# Refining a nanobody against SecB

The surface this nanobody covers on SecB, a preprotein translocase subunit from Coprobacillus cateniformis, includes a strand near the start of the target's chain, part of a neighbouring helix, and the loop and short helix near its end. It mixes hydrophobic side chains with acidic ones and exposed backbone. Every structure and binding outcome here comes from computed models, and none from measurement.

Target sequence: MLEYTIQDHEVIRNQFEVNQNNEHVNENLELDISGEIAVPTYDNNSNDIQVNIILTLGNDETRFKFLIETVTIISLLNQVSDIEQNCSDIAIQKTIETSNQILKIYNFNDITIPLPETASEIFES

Starting nanobody: DVQLVESGGGSVQAGGSLRLSCAASGKTSGINIMGWFRQAPGKEREGVAAGARVGGSTYYADSVKGRFTVSLDNAENTVYLQMNSLKPEDTALYYCAAVRYTVSVRGELPNVFYWGQGTQVTVSS

This is the structural model for those sequences.
Amino acid sequence: MLEYTIQDHEVIRNQFEVNQNNEHVNENLELDISGEIAVPTYDNNSNDIQVNIILTLGNDETRFKFLIETVTIISLLNQVSDIEQNCSDIAIQKTIETSNQILKIYNFNDITIPLPETASEIFES
Amino acid sequence: DVQLVESGGGSVQAGGSLRLSCAASGKTSGINIMGWFRQAPGKEREGVAAGARVGGSTYYADSVKGRFTVSLDNAENTVYLQMNSLKPEDTALYYCAAVRYTVSVRGELPNVFYWGQGTQVTVSS
């Protein structure tokens, strides 16, 4: 079982634009998740991993368009394989949680971003 | 709105290697997972290997683990399949697939698949 703590999670960019034209609105919001993982710049805590995530939801044809960029600092408490995979998944989950809080602030309470299906869930079935 | 172009198929003797490539063009933002399916004559199409553009999500069918490697070049929107130690049972039409995530009011994450035309791999004993 992976054990970790989130040392820091910051929103470094946030853009939210509500579409005022509600005719012919596309109800399916395209979700894009991109980002990168960085090796820690300080060697005095070798378990700290930085992950940057950019998440976008929607476009000019949907109810809103939303962009968030986060920086997440993760400390691993046990040894695991696939450190980049695990840390990216943690940061993605945290970024989705933050994005759902922002959706509530903008009064889009009827939309919740789920965790995306994995490659295994999509390709095995 | 997304076009997938496959290359690298062909004929090889058992024990040999091939590398498949699939380049995506068009509206590629929002493509989060790319990978490969295959279909042999008289058999159902099966997932072979896939990877996420970010995060730790990879998939390999049990029959190809340790022999096949999927990799993604995000800058070129290209997925590769390195196929080593090929066996006659790997003979099939290999299809590239790309997956776009969307979010709807009910919180479902419908997957939208895009498919290549397929590239033939033939492994002779």
């Amino acid at each position: 079982m992976l054990e970790y703590t989130i040392q820091d999670h910051e929103v470094i960019r946030n853009q939210f634009e509500v579409n005022q034209n509600n005719e012919h609105v596309n109800e399916n919001l395209e979700l894009d998740i991109s980002g990168e993982i960085a090796v820690p710049t300080y060697d005095n805590n070798s378990n700290d991993i930085q992950v940057n995530i950019i998440l976008t939801l929607g476009n000019d044809e949907t109810r809103f368009k939303f962009l968030i960029e986060t920086v997440t600092i993760i400390s691993l408490l046990n040894q695991v394989s696939d450190i980049e995979q695990n840390c990216s998944d943690i940061a993605i989950q945290k970024t989705i949680e933050t994005s759902n809080q922002i959706l509530k602030i903008y009064n889009f309470n009827d939309i919740t971003i789920p965790l995306p299906e994995t490659a295994s869930e999509i390709f095995e079935s | 709105d997304v076009q997938l172009v496959e290359s690298g198929g062909g004929s090889v003797q058992a024990g040999g290697s091939l590398r498949l490539s699939c380049a995506a063009s068009g509206k590629t933002s929002g493509i989060n997972i790319m990978g490969w399916f295959r279909q042999a004559p008289g058999k159902e199409r099966e997932g072979v290997a896939a990877g996420a553009r970010v995060g730790g999500s990879t998939y390999y069918a049990d029959s190809v683990k340790g022999r096949f490697t999927v990799s993604l070049d995000n800058a070129e929107n290209t997925v590769y399949l390195q196929m080593n130690s090929l066996k006659p049972e790997d003979t099939a039409l290999y299809y590239c697939a790309a997956v776009r995530y969307t979010v709807s009011v009910r919180g479902e994450l419908p997957n939208v698949f895009y498919w290549g035309q397929g590239t033939q791999v033939t492994v002779s004993s």

Residues are numbered sequentially along each chain, without an antibody numbering scheme. All replacements are in the binder, whose binding loops are CDR1, CDR2 and CDR3. Each variant is built from, and compared with, the best design so far.

## 1. Position 109 in CDR3

With leucine 109 changed to proline, the binder's predicted affinity holds about steady. Leu109 rests against the target's Pro116, whereas proline finds no lasting partner. That small hydrophobic contact seems dispensable, but the replacement brings no gain and the starting design stays.

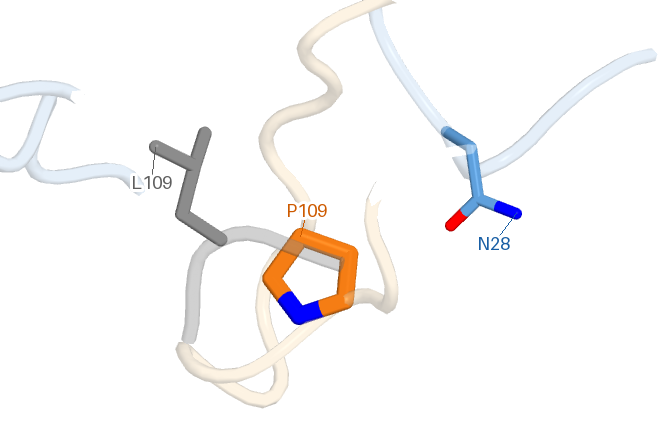
Leucine 109 to proline near the target's Asn28, with the old binder laid onto the new pose, the old side chain gray, the new one orange and target residues blue. Only one of the repeated predictions is pictured each time, with dashes for its possible hydrogen bonds; some don't hold up in repeat predictions, and the text doesn't count them.

## 2. Position 101 in CDR3

The tyrosine 101 to phenylalanine variant shows essentially unchanged predicted binding. Removing the hydroxyl costs a hydrogen bond to the backbone of the target's Glu117. The ring still lies against the target's Leu31 and Pro116 and now meets Ile122, while the backbone pairing with Leu31 survives. The hydroxyl therefore looks optional. Tyr101 stays.

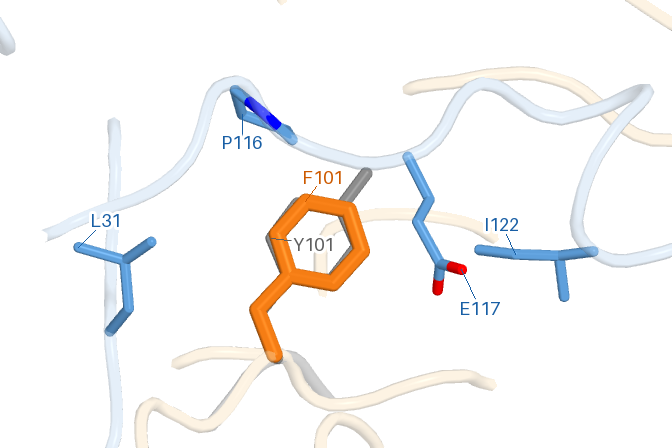
Tyrosine 101 to phenylalanine, with the target's Leu31, Pro116, Glu117 and Ile122.

## 3. Position 59 in CDR2

Once tyrosine 59 becomes methionine, affinity is expected to be lower. Both side chains touch Ala119, Ser120, Phe123 and Glu124 at the end of the target, so the contacts alone do not explain the drop. A broad, rigid ring may cover this surface better than a flexible chain. Tyr59 is retained.

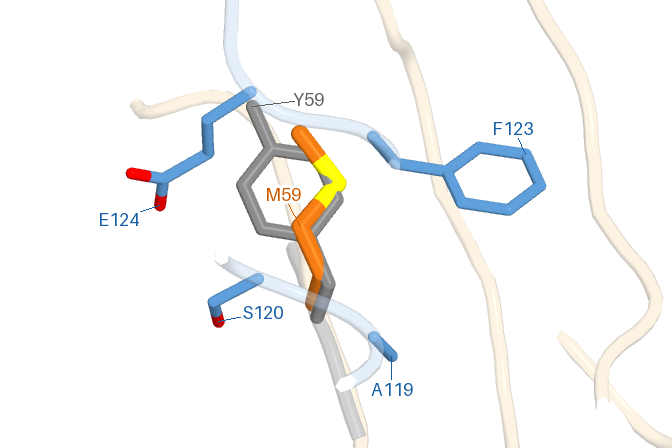
Tyrosine 59 to methionine, with the target's Ala119, Ser120, Phe123 and Glu124.

## 4. Position 54 in CDR2

Following the replacement of valine 54 with phenylalanine, the binder is predicted to bind more tightly. Valine reaches the target's Ser34 and Ile92. Phenylalanine keeps those contacts and extends to Gly35, Glu36, Ile53 and Ser88, spanning strands and helix. The larger nonpolar ring probably fills space that valine leaves open. This variant becomes the best design so far.

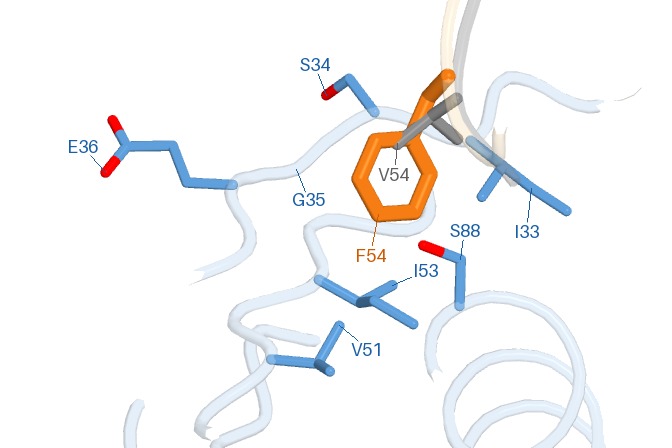
Valine 54 to phenylalanine, with the target's Ser34, Gly35, Glu36, Ile53 and Ser88.

## 5. Positions 32, 50, 97 and 101

With asparagine 32 to phenylalanine, alanine 50 to phenylalanine, alanine 97 to tyrosine and tyrosine 101 to threonine introduced, predicted affinity falls sharply. The complex cannot be modelled reliably, so the new contacts are unknown.

Before the change, Asn32 hydrogen-bonds to the backbone of the target's Ile33, both alanines touch its Phe123, and Tyr101 covers its Leu31 and Pro116. Rings in place of the alanines could crowd Phe123, although no replacement can be singled out. All are dropped.

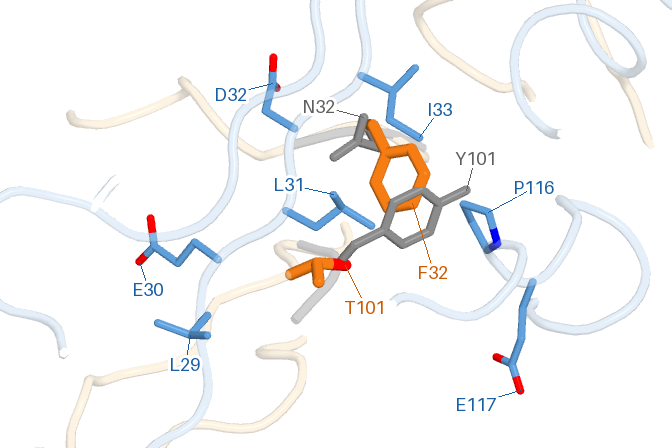
Tyrosine 101 to threonine and asparagine 32 to phenylalanine, laid onto the earlier design's pose beside the target's Leu31, Ile33, Pro116 and Glu117.

## 6. Positions 54, 99, 103 and 109

The variant combining phenylalanine 54 to isoleucine, valine 99 to threonine, valine 103 to isoleucine and leucine 109 to arginine shows greatly reduced predicted binding. Ile54 gives up most of the ring's patch, Thr99 loses the target's Phe123, and Ile103 loses its Leu31 and Leu57.

Arg109 gains a salt bridge to the target's Glu117, but the binder's Tyr101 and Asn111 lose their hydrogen bonds to that residue, and its Arg100 loses a salt bridge to the target's Glu30. The new charge pair apparently cannot offset so much disruption, and the set is discarded.

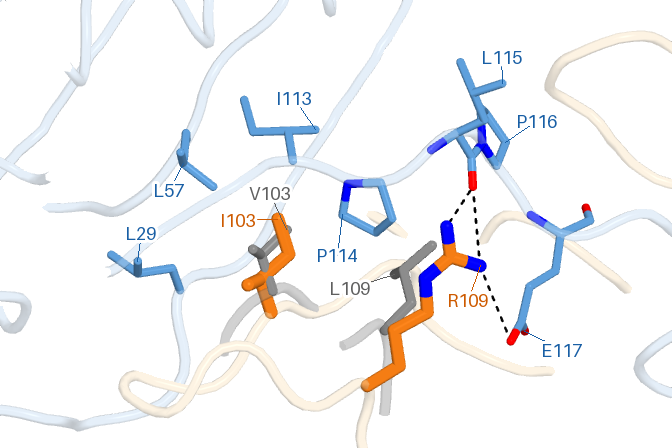
Valine 103 to isoleucine and leucine 109 to arginine, with the target's Leu29, Leu57, Pro114, Pro116 and Glu117.

## 7. Positions 30, 56, 59 and 101

Once glycine 30 to glutamine, glycine 56 to arginine, tyrosine 59 to asparagine and tyrosine 101 to phenylalanine are in the sequence, affinity is expected to be far lower. No dependable binding arrangement emerges.

Phe101 was tolerated alone, so suspicion falls on the others. Asn59 removes the ring over the target's Phe123. Gly30, whose backbone bonds to the target's Asp32, and Gly56, which grazes its Gln85, may need their flexibility. None of these replacements is kept.

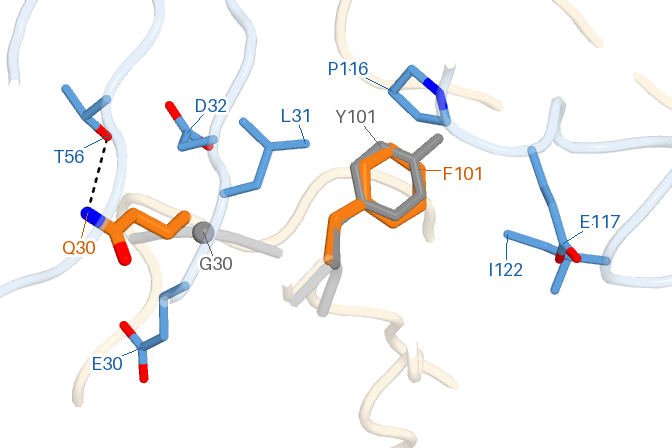
Tyrosine 101 to phenylalanine and glycine 30 to glutamine, with the target's Leu31, Asp32, Pro116 and Glu117.

## 8. Positions 55 and 107

Following glycine 55 to leucine and glycine 107 to phenylalanine, the binder is predicted to bind much less tightly. Both glycines only skim the target. Leu55 now meets the target's Glu36, Ile37 and Ser88, and Phe107 its Thr112, while the binder's Gly30 loses its bond to Asp32. Added contact is no guarantee of a better fit, and the bulk may strain either loop. Both glycines remain.

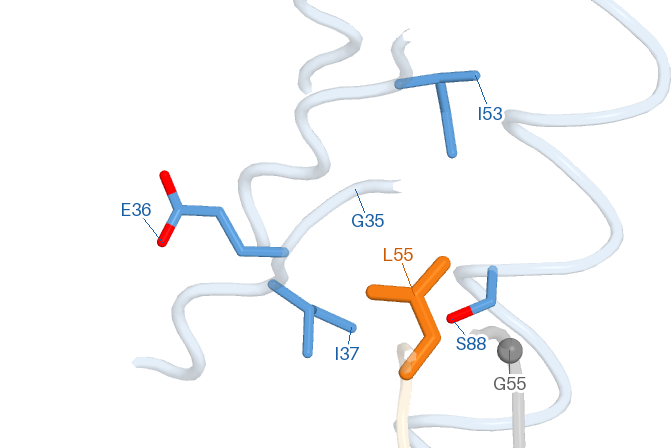
Glycine 55 to leucine, with the target's Glu36, Ile37 and Ser88.

## 9. Positions 50 and 105

With alanine 50 to tryptophan and valine 105 to glutamine introduced, predicted affinity drops steeply, and the binder's placement becomes uncertain. Val105 only brushes the target's Arg63, Asp110 and Ile111, whereas Ala50 sits against its Phe123. Crowding by tryptophan is the likelier cause, echoing variant 5, though it is not tested alone. The pair is set aside.

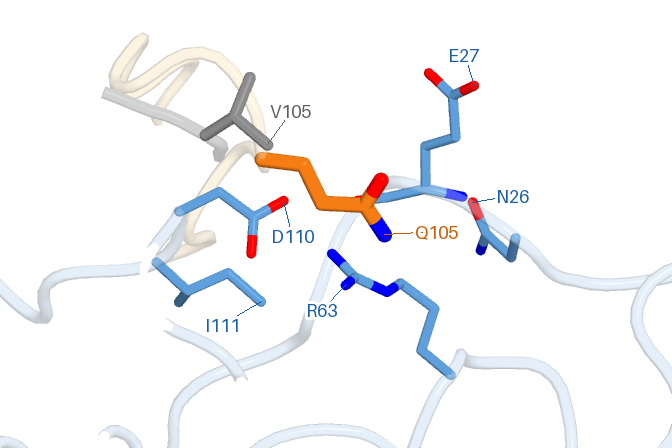
Valine 105 to glutamine, with the target's Arg63, Asp110 and Ile111.

## 10. Position 54 in CDR2

The phenylalanine 54 to tyrosine variant shows much weaker predicted binding. The ring leaves the target's Gly35, Glu36, Ile53, Ser88 and Ile92, touching only Ile33 and Ser34. Elsewhere, the binder's Gly30 loses its bond to the target's Asp32. The sole chemical difference is a hydroxyl, which may be costly to accommodate in this partly hydrophobic patch. Phe54 stays.

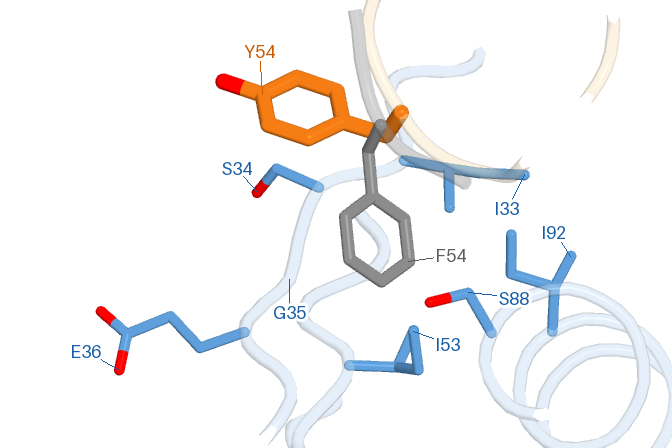
Phenylalanine 54 to tyrosine, with the target's Ile33, Ser34, Ile53, Ser88 and Ile92.

## 11. Positions 32 and 105

Once asparagine 32 becomes glutamine and valine 105 becomes methionine, affinity is expected to be higher. The longer Gln32 keeps the hydrogen bond to the backbone of the target's Ile33 and also touches and bonds to its Asp32, although the binder's Gly30 lets go of that residue. Met105 turns valine's faint contacts into packing against the target's Val25, Asn26, Arg63 and Ile111. Extra reach at either position could explain the gain, and both replacements enter the best design so far.

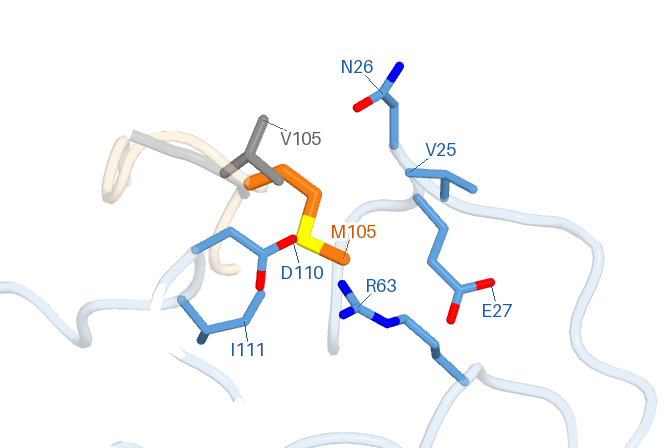
Valine 105 to methionine, with the target's Val25, Asn26, Arg63 and Ile111.

## 12. Positions 53, 105, 107 and 110

Following arginine 53 to isoleucine, methionine 105 to proline, glycine 107 to asparagine and proline 110 to glutamate, the binder is predicted to bind more tightly. Position 53 has no stable target contact before or after, and position 110 still just grazes the target's Asn28. Pro105 trades methionine's contacts for the target's Glu27.

Asn107 hydrogen-bonds to the backbone of the target's Asp110 and Thr112 and lies against Ile111 and Thr112. A small amide suits exposed loop backbone, making this a plausible contributor, but its effect is not isolated. The gain comes despite the binder's Tyr101 losing its bond to the target's Glu117. All four replacements are carried forward.

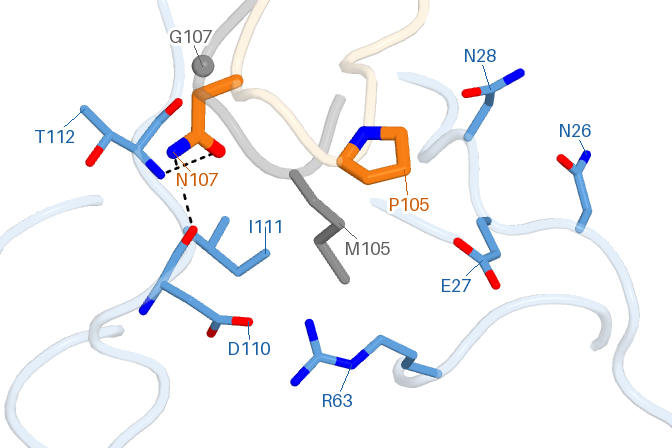
Methionine 105 to proline and glycine 107 to asparagine, with the target's Glu27, Asp110, Ile111 and Thr112.

## 13. Position 57 in CDR2

With serine 57 changed to aspartate, predicted affinity stays about level. Aspartate preserves the hydrogen bond to the backbone of the target's Ala119, adds one to Gln85, and touches Thr118 and Ala119. The cost of drawing a charge out of water may cancel these additions. Ser57 is kept.

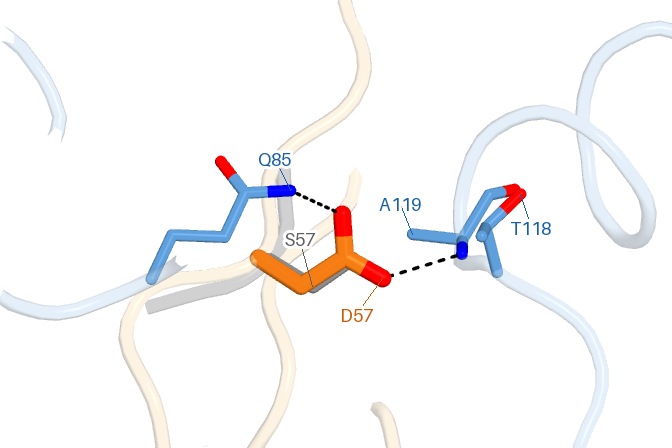
Serine 57 to aspartate, with the target's Gln85, Thr118 and Ala119.

## 14. Positions 29, 54, 99 and 111

The variant carrying serine 29 to glycine, phenylalanine 54 to tyrosine, valine 99 to lysine and asparagine 111 to serine shows greatly reduced predicted binding. Position 29 remains peripheral. Tyr54 holds most of its patch this time and bonds to the target's Ser88, though it was harmful alone.

Lys99 exchanges contact with the target's Phe123 for a salt bridge to Glu117, and Ser111 loses asparagine's hold on Glu117 and Ile122. The binder's Ile33 also leaves Phe123. Uncovering that ring may add to the damage. The variant is dropped.

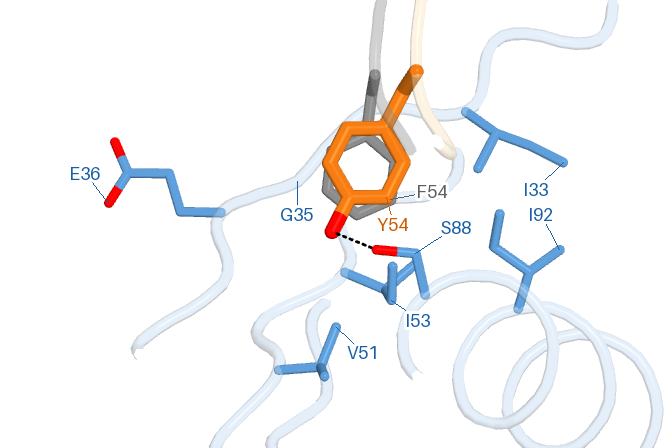
Phenylalanine 54 to tyrosine, with the target's Gly35, Ile53, Ser88 and Ile92.

## 15. Position 58 in CDR2

Once threonine 58 becomes glutamine, affinity is expected to be about the same. Threonine lightly touches the target's Gln85, Ala119 and Ser120. Glutamine bonds to Ser120 through its own backbone, which suggests that the side chain matters little here. Thr58 stays.

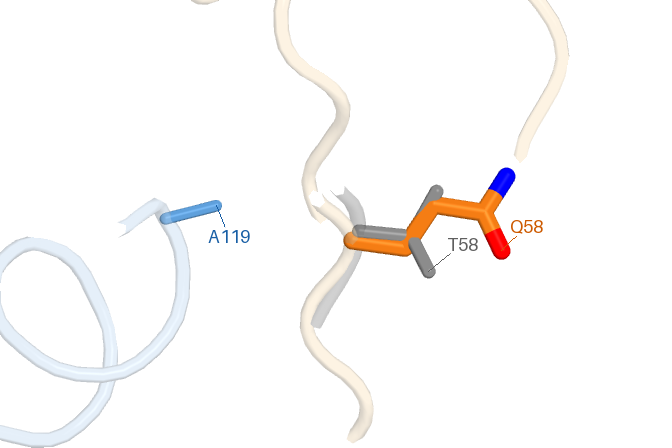
Threonine 58 to glutamine, beside the target's Ala119.

## 16. Position 32 in CDR1

Following the replacement of glutamine 32 with phenylalanine, the binder is predicted to bind far less tightly. The ring cannot make glutamine's hydrogen bonds to the target's Asp32 and the backbone of Ile33, and lies against Pro116 instead. The binder's Val99 and Tyr101 gain contacts without rescuing the result. This stretch of strand appears to need a polar partner, so Gln32 is retained.

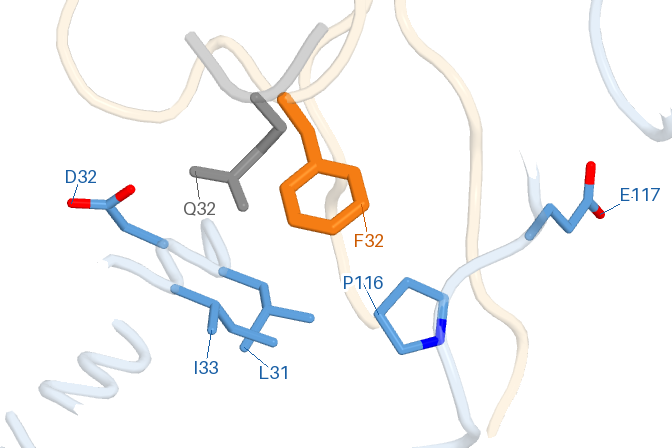
Glutamine 32 to phenylalanine, with the target's Asp32, Ile33 and Pro116.

## 17. Position 57 in CDR2

With serine 57 changed to glycine, predicted affinity is practically unchanged. The hydrogen bond to the backbone of the target's Ala119 disappears, while the binder's Gly56 gains one to the target's Asp89 and its Phe54 reaches the target's Val51. The loop may compensate by shifting slightly. Ser57 remains.

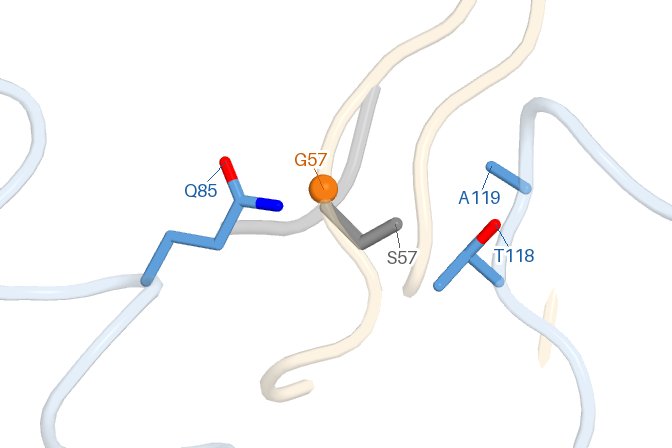
Serine 57 to glycine, with the target's Gln85, Thr118 and Ala119.

## 18. Position 54 in CDR2

The phenylalanine 54 to asparagine variant shows reduced predicted binding. Of the ring's contacts, only the target's Ser34 remains. A short polar side chain is probably unable to cover the target's Ile53 and Ile92, and Phe54 is kept.

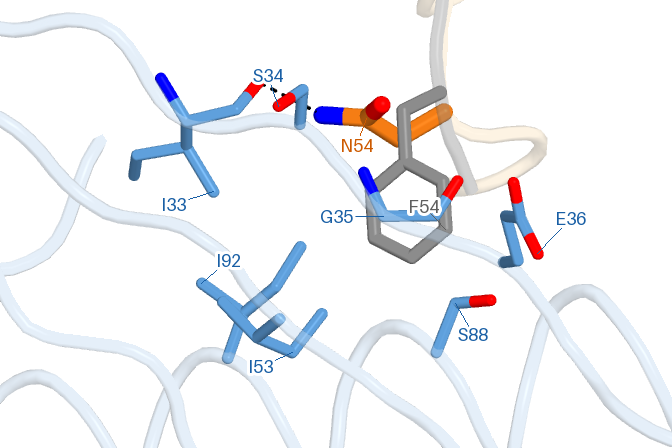
Phenylalanine 54 to asparagine, with the target's Ser34, Ile53, Ser88 and Ile92.

## What this target asks of a binder

The best design overall is variant 12, predicted to bind far better than the starting nanobody, with a confidently modelled interface. It differs from the start at Gln32, Ile53, Phe54, Pro105, Asn107 and Glu110.

Final sequence: DVQLVESGGGSVQAGGSLRLSCAASGKTSGIQIMGWFRQAPGKEREGVAAGAIFGGSTYYADSVKGRFTVSLDNAENTVYLQMNSLKPEDTALYYCAAVRYTVSPRNELENVFYWGQGTQVTVSS

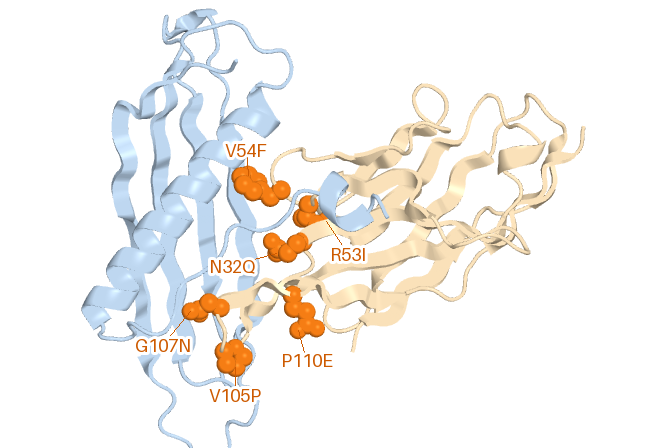
The whole final complex, with the target pale blue, the binder pale orange and the side chains that differ from the start as orange spheres.

The predictions favor phenylalanine at binder position 54, across the patch containing the target's Ile53 and Ile92, and an amide at position 32 to bond with the target's strand. They also favor keeping the enclosure around the target's Phe123, formed by the binder's Ile33, Phe37, Ala50, Tyr59, Ala97 and Val99. Tyrosine outperforms methionine at 59, and small residues look safest at 50 and 97.

In CDR3, the favored design pairs the backbones of Tyr101 and Val103 with the target's Leu31 and Leu29, with either tyrosine or phenylalanine serving at 101. The binder's Arg100 and Asn111 engage the target's Glu30 and Glu117, and its Asn107 bonds to loop backbone, although these residues are never tested singly. Positions 57, 58 and 109 tolerate the single replacements tried.

The predictions weigh against tyrosine or asparagine at 54 and phenylalanine at 32. Less certainly, because these changes come in groups, they discourage large rings at 50 and 97, bulky replacements for the glycines at 30, 55 and 56, and trading hydrophobic contact with the target's Phe123 for a new salt bridge.